Editing a minibinder against a Bacillota N-acetyltransferase

The target is an N-acetyltransferase from Bacillota.

Target sequence: MEFIHEENRVYIKDEQGELLAEITFPKETDHVCIDHTWVSEKLQGQGIASKLVQEVLKQCKAENLKIRATCSYAKTWFEKHPKEQNWYL

Starting binder sequence: VKNAKEAMDFLVKNAGFDKEKYKSLEAFKKSLEYQKDLVKKDPEIAGENFWDFLVMNGMDLKVSDEKLRKFLKFVIDDEKDIDIVVKIIKQ

The predicted pose of the binder on its target:
């Protein structure tokens, strides 16, 4: 299962091209905002949403961008991962 | 996984699980079966996956440890594994 990266979106598709999971994080002035996190019922229970946030974090670290969130899942994720709080606004 | 519908109903009633975000009982049951197999191999990873699954579906993480254990007993047989999963979810 392979993450597909775009500038402000990471997602997974199946072999038929159907979307299975996605996270979007529009760029704001000097940071990004995670505003949408979704995982298909077919993939839930496999830790995919957490992996999506981690992919965003990798990309943002490489670009030296901090992260804020309006999506409740992402907010809760950063509360759960205090070691990454330096990157979270 | 025994009584998957009862497990879903328990989460809806007791933990804020949003069934509108997760409508397929078959998908829910398959997710629990995946977790049941995983916990036998690696209960810490299973705990992380349970946390992720519950939060994605609106669970109130302030639910009591007692209620969380009652849910986990639908899926996990070994009390030592339940202890590990509860600890991971509540960290």
């Amino acid at each position: 299962m392979e993450f597909i990266h775009e500038e402000n979106r990471v997602y997974i598709k199946d072999e038929q091209g159907e979307l299975l999971a996605e996270i979007t994080f529009p760029k704001e002035t000097d940071h990004v905002c995670i505003d949408h996190t979704w995982v298909s019922e077919k993939l839930q229970g496999q830790g995919i949403a957490s992996k999506l946030v981690q992919e965003v974090l990798k990309q943002c670290k490489a670009e030296n961008l901090k992260i804020r969130a309006t999506c409740s899942y992402a907010k809760t994720w950063f509360e759960k991962h205090p070691k990454e709080q330096n990157w979270y606004l | 996984v025994k009584n998957a519908k009862e497990a879903m109903d328990f989460l809806v009633k007791n933990a804020g699980f949003d069934k509108e975000k997760y409508k397929s009982l078959e998908a829910f049951k398959k997710s629990l079966e995946y977790q049941k197999d995983l916990v036998k191999k690696d209960p810490e990873i299973a705990g992380e996956n349970f946390w992720d699954f519950l939060v994605m579906n609106g669970m109130d993480l302030k639910v009591s440890d007692e209620k969380l254990r009652k849910f986990l007993k639908f899926v996990i047989d070994d009390e030592k594994d339940i202890d590990i999963v509860v600890k991971i979810i509540k960290q």

All structures and effects on binding described here are computed predictions, not measurements.

1. Can you tell me whether Y22K+D52N+F53N is predicted to bind better or worse than the starting design, our first incumbent? Binder Y22 rests on target E41 and Q44, and binder F53 on target Q44 and G45. Binder D52, in helix 3, lies against target G47 and hydrogen-bonds to Y73 and the backbone of A49 and S50. Predicted binding is far worse, and the incumbent stays. The candidate has no reliable placement on the target. Losing an aspartate suited to backbone NH groups may hurt, but the edits cannot be judged separately.

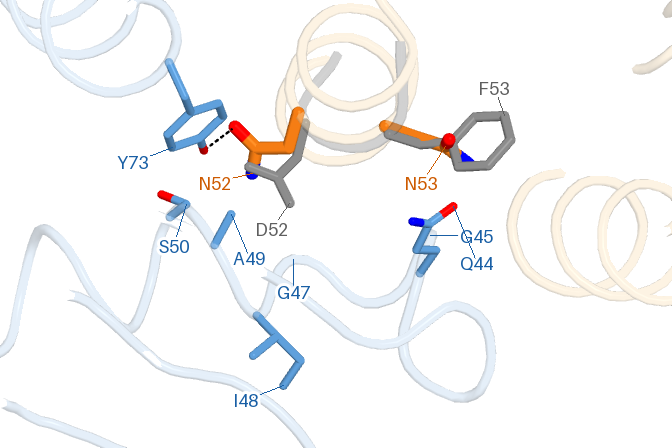
D52N and F53N near target Q44, G45, A49, S50 and Y73, with old side chains in gray, new ones in orange and target residues in blue. Here and below, any dashes link polar atoms that lie close in one sampled model; the description keeps to bonds found in a majority of the models.

2. Should I expect M56I+N57I+I89L to boost binding? In binder helix 3, M56 touches target V39, A49 and Y73, while its neighbor N57 hydrogen-bonds to target Q44. Binder I89, in helix 5, bonds through its backbone to target K80. No, expect a steep decline. No dependable complex emerges. Isoleucine branches close to the backbone and has no polar group, so it may replace neither methionine's reach nor asparagine's hydrogen bond.

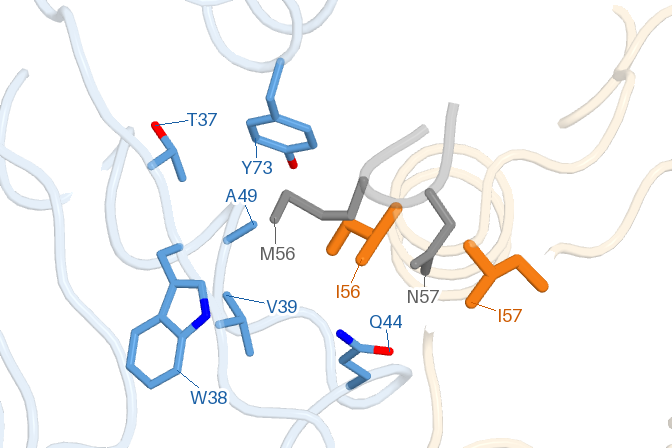
M56I and N57I beside target V39, Q44, A49 and Y73.

3. Does M56Q alone, replacing the methionine that lies against target V39, A49 and Y73, reduce predicted affinity? Yes, it reduces it. Glutamine reaches the same residues, though elsewhere the backbone of binder Q91 loses its hydrogen bond to target K80. The side chains are similar in length, so the likely trouble is a polar amide on a largely nonpolar patch.

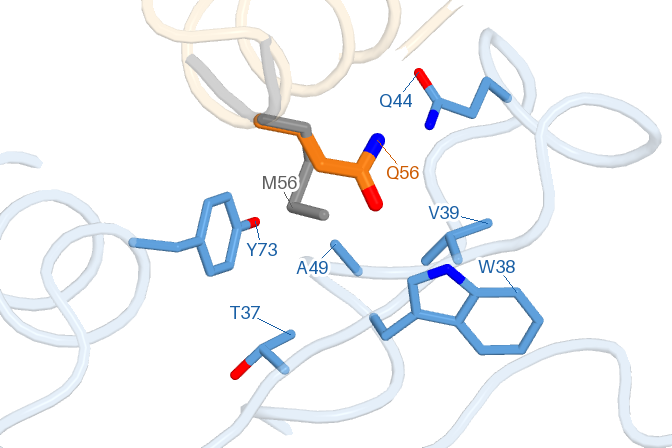
M56Q with target W38, V39, A49 and Y73.

4. May I ask whether K23N+F53H+M56G is bad news for binding? Binder K23, in a loop, hydrogen-bonds through its backbone to target E41. Binder F53 covers target Q44 and G45, and binder M56 meets target V39, A49 and Y73. Yes, the prediction is very bad news. The candidate finds no convincing bound position. Glycine removes the methionine's packing and tends to loosen helices, and histidine is more polar than phenylalanine, so several causes are plausible.

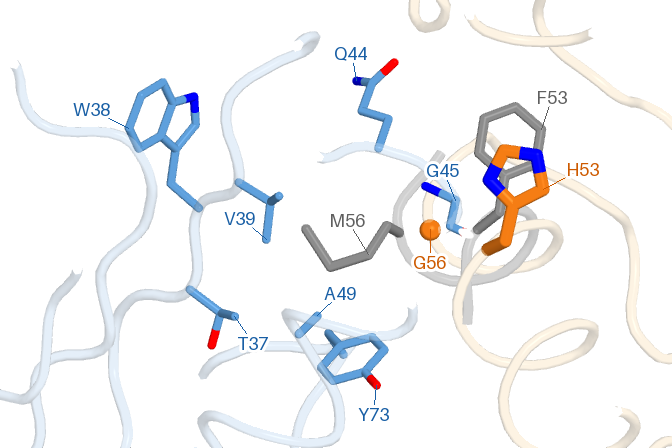
M56G and F53H near target V39, Q44, G45, A49 and Y73.

5. What is the net effect of S24Y, at a binder loop serine whose backbone hydrogen-bonds to target E41? A net loss in predicted binding. The tyrosine leans on E41 without that bond. Binder K23 also loses its bond to E41, and binder Y22 leaves target E41 and Q44. The bulky ring probably rearranges the loop, at a cost that a new salt bridge from binder K21 to target E41 does not repay.

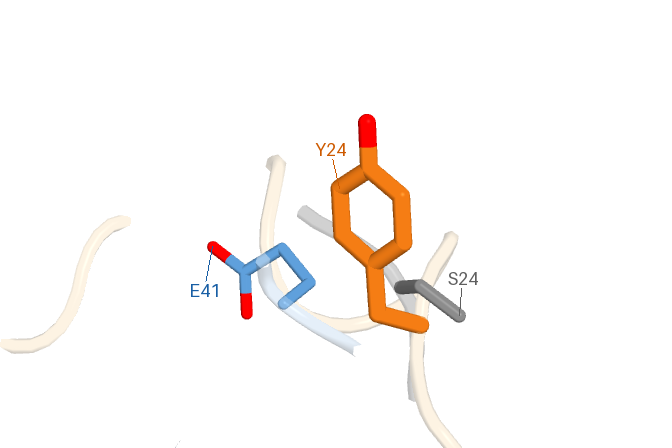
S24Y next to target E41.

6. Can you tell me whether A27S+N49D+D52S binds better or worse than the incumbent in the model? Binder A27, in helix 2, touches target E41. Binder N49, in helix 3, contacts target G45 and Q46 and bonds to the G45 backbone, while binder D52 bonds to target A49, S50 and Y73. Much worse, by prediction. The modelled complex is too uncertain to supply new contacts. Serine may be too short to do the aspartate's work, and a charge at binder position 49 may be poorly placed, though neither edit is tested alone.

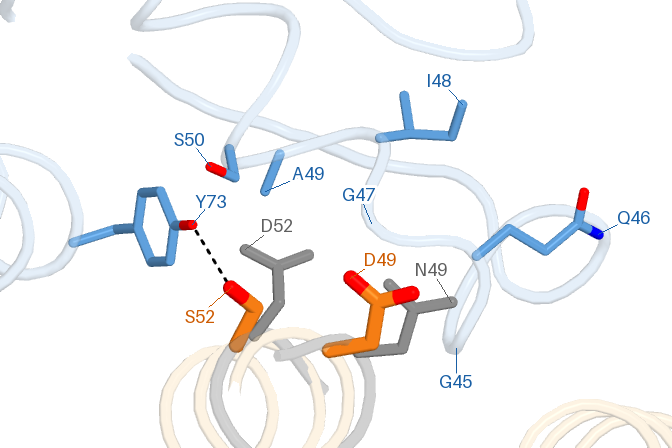
D52S and N49D with target G45, Q46, A49, S50 and Y73.

7. Should I expect A27L, which enlarges the helix 2 alanine touching target E41, to boost binding? Yes, a boost is predicted, and this candidate becomes the incumbent. Leucine keeps the contact with target E41 and extends to K42. Both residues carry their charges at the end of hydrocarbon stems, which probably give a longer nonpolar side chain useful surface to rest on.

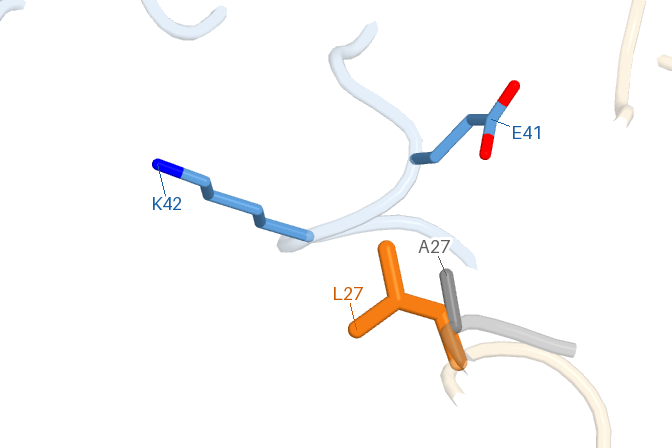
A27L alongside target E41 and K42.

8. Does R69K, at a binder helix 4 position with no lasting target contact, reduce predicted affinity? No, it leaves it about as it is, and the edit is not adopted here. Lysine makes no persistent contact either. Keeping a positive charge away from the interface presumably changes little for the target.

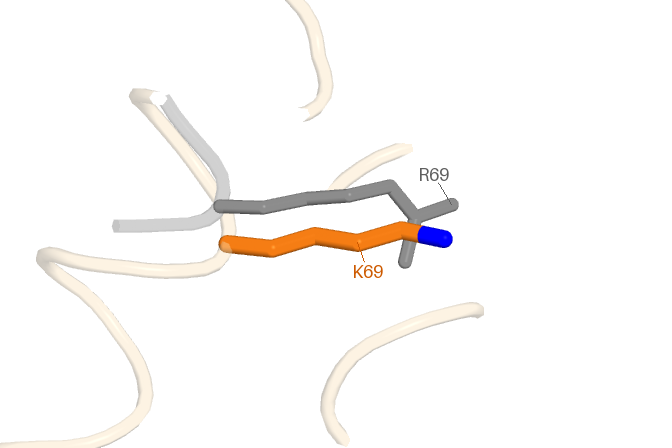
R69K, with no target residue near enough to be drawn.

9. May I ask whether S24N is bad news, given that the binder's serine backbone bonds to target E41? No, it is neither good nor bad for predicted binding, so serine stays. Asparagine preserves the backbone bond. Taken with S24Y, this suggests that the loop accepts a modest polar side chain more readily than a large ring.

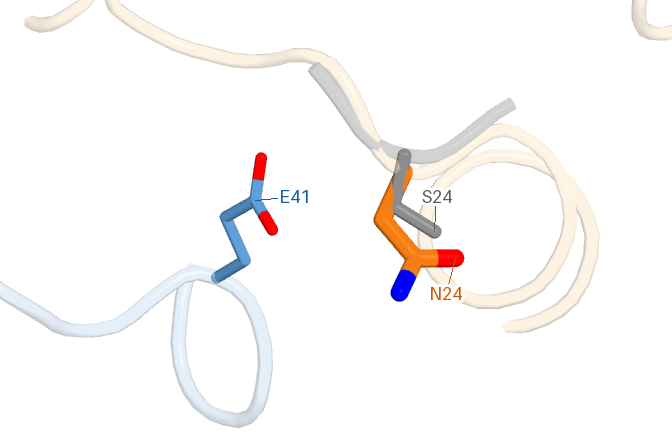
S24N beside target E41.

10. What is the net effect of altering the incumbent by Q35L+V39A+R69K? Binder Q35, in helix 2, hydrogen-bonds to the backbone of target G45, while the binder's own V39, in the same helix, and R69 have no regular target partner. A net gain in predicted binding, and all three edits carry forward. Binder L35 now lies against target G45, as does binder Y34, while binder A39 and K69 remain unengaged. Glycine leaves its backbone accessible, which may suit a nonpolar cover. R69K was neutral alone, pointing toward the other two edits, but their shares are unknown.

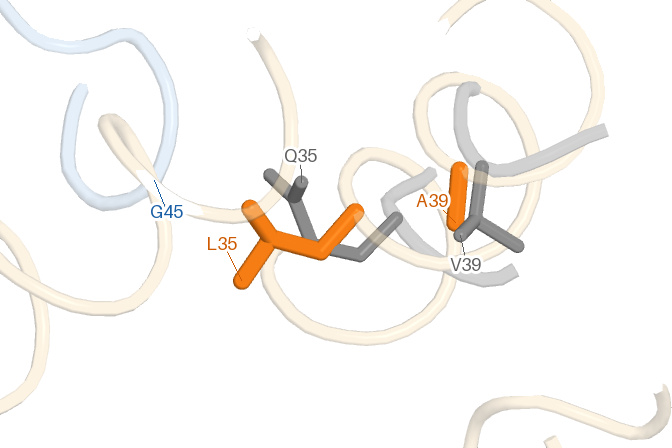
Binder edits Q35L and V39A, shown with target G45.

11. Can you tell me whether Y22S leaves binding better or worse? In the incumbent, this binder loop tyrosine rests on target E41 and Q44 and hydrogen-bonds to the E41 backbone. Neither, as predicted binding looks about equal, and tyrosine is retained. Serine gives up the packing but forms a hydrogen bond to E41. Either that bond compensates or the ring may contribute little.

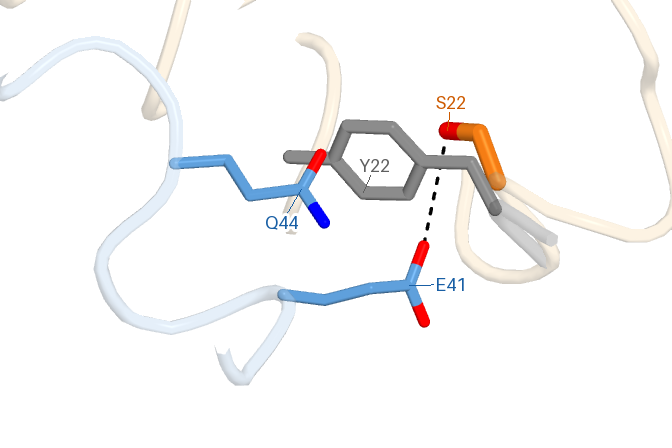
Y22S with target E41 and Q44.

12. Should I expect a boost from Y34L, where the binder's helix 2 tyrosine covers target G45 and Q46? No, expect essentially no change, so the incumbent stands. Leucine touches only Q46, and binder N49 loses both its hydrogen bond and its packing with target G45. Those contacts appear dispensable here, perhaps because binder L35 still covers the glycine.

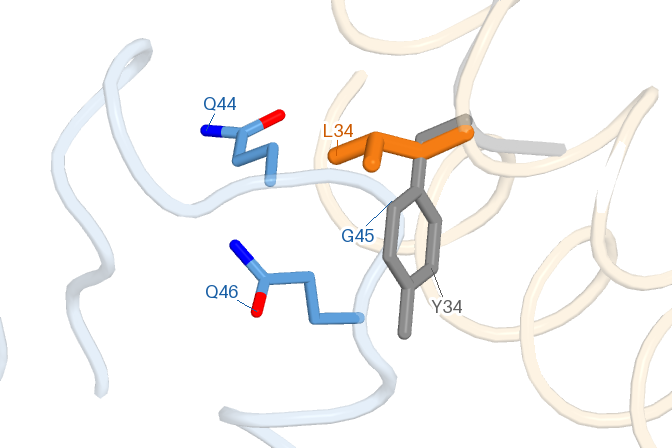
Y34L near target Q44, G45 and Q46.

13. Does K21L+L35F+V55D reduce affinity? Binder loop residue K21 only grazes target E41, binder L35 sits on target G45, and binder V55, in helix 3, presses against target Y73 and T76. Yes, predicted affinity falls sharply. No trustworthy bound arrangement results. Burying a charged aspartate against the target's tyrosine ring is a plausible cause, although crowding by phenylalanine or the change in the loop could contribute.

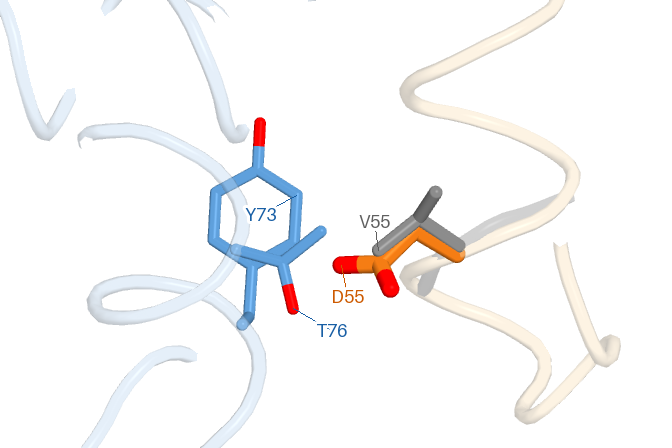
V55D near target Y73 and T76, with the candidate superimposed on the incumbent's pose.

14. May I ask whether S31T is bad news, given that this binder helix 2 serine hydrogen-bonds to the backbone of target Q44? No, it is good news for predicted binding, and the edit joins the incumbent. Threonine merely brushes target E41, Q44 and G45, without the serine's bond. Binder Y22 also loses its bond to the target E41 backbone, and binder F53 its contact with target G45. These contacts do not explain the gain.

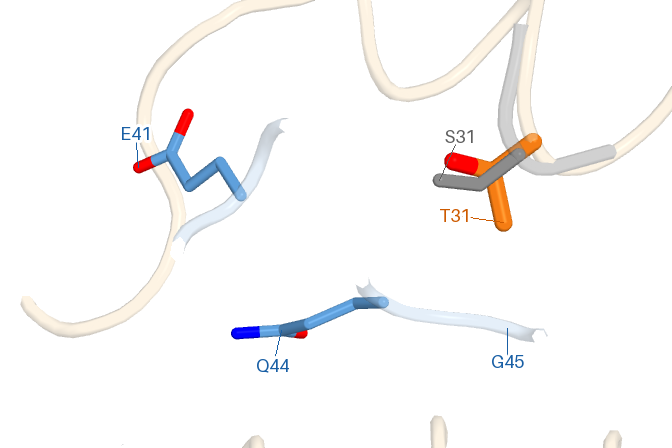
S31T among target E41, Q44 and G45.

15. What is the net effect of W51N, replacing the binder helix 3 tryptophan that nestles among target Y73, T76, W77 and K80? A large net loss in predicted binding. Asparagine offers only a hydrogen bond to K80. The backbones of binder I88 and Q91 lose their bonds to that lysine, and binder D52 no longer packs against target A49. The broad ring probably both covers this target helix and holds K80 where the binder's end can reach it.

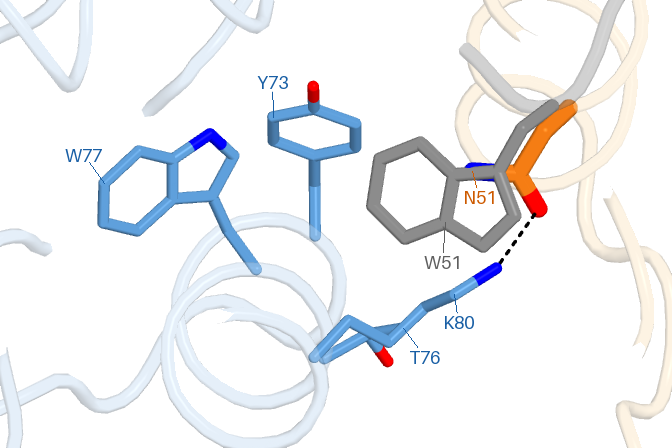
W51N facing target Y73, T76, W77 and K80.

16. Can you tell me whether T31I+L35Y+F53L is expected to bind better or worse than the incumbent? Binder T31 skims target E41, Q44 and G45, binder L35 meets target G45, and binder F53 rests on target Q44. Far worse, so the edits are dropped. Isoleucine lightly touches Q44 and G45, the new leucine contacts both, and tyrosine lies on G45 and bonds to its backbone. However, binder Y34 loses its G45 contact, binder N49 its G45 bond, and binder I89 its bond to target K80. Added bulk around the glycine may shift the binder, though no single edit can be blamed.

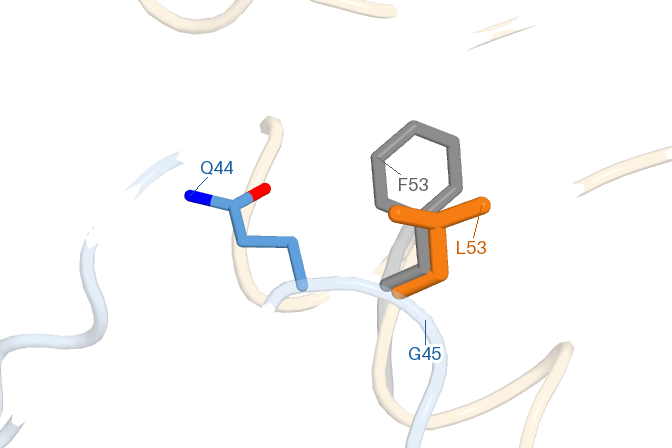
F53L beside target Q44 and G45.

The best design overall is candidate 14, which carries A27L+S31T+Q35L+V39A+R69K and is predicted to bind far better than the start.

Final sequence: VKNAKEAMDFLVKNAGFDKEKYKSLELFKKTLEYLKDLAKKDPEIAGENFWDFLVMNGMDLKVSDEKLKKFLKFVIDDEKDIDIVVKIIKQ

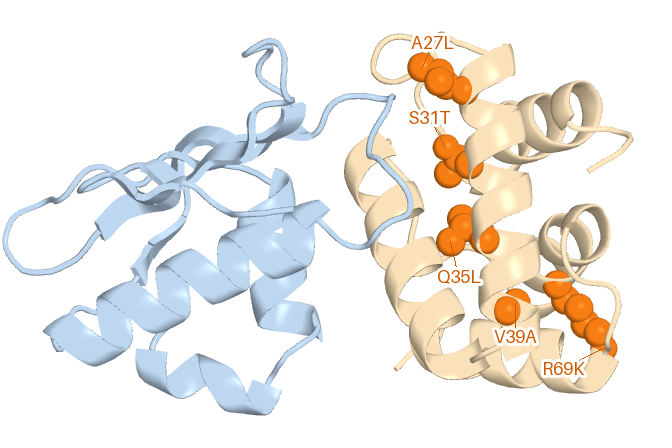
The whole final complex, with the target in pale blue, the binder in pale orange and side chains that differ from the start as orange spheres.

What, then, does this target want from a binder? The predictions favor keeping the face of binder helix 3 intact. The clearest cases are a large aromatic at W51, against target Y73, T76, W77 and K80, and a flexible nonpolar chain at binder M56, which in the final design meets target W38, V39, A49 and Y73. The binder's hydrogen-bonding D52 and N57 and nonpolar F53 and V55 also look worth keeping, although that evidence comes only from combined edits. Backbone groups at the binder's end complete this side by engaging target K80.

Along the target loop from E41 to G47, the predictions favor leucine at binder position 27, threonine at 31 and, less certainly, leucine at 35. Binder positions 22 and 34 each tolerate a smaller residue, and 24 suits serine or asparagine. They argue against tyrosine at 24, a small polar residue at 51 and an amide at 56. More tentatively, they also argue against aromatics at 35, removing the charge at 52 and adding one at 55.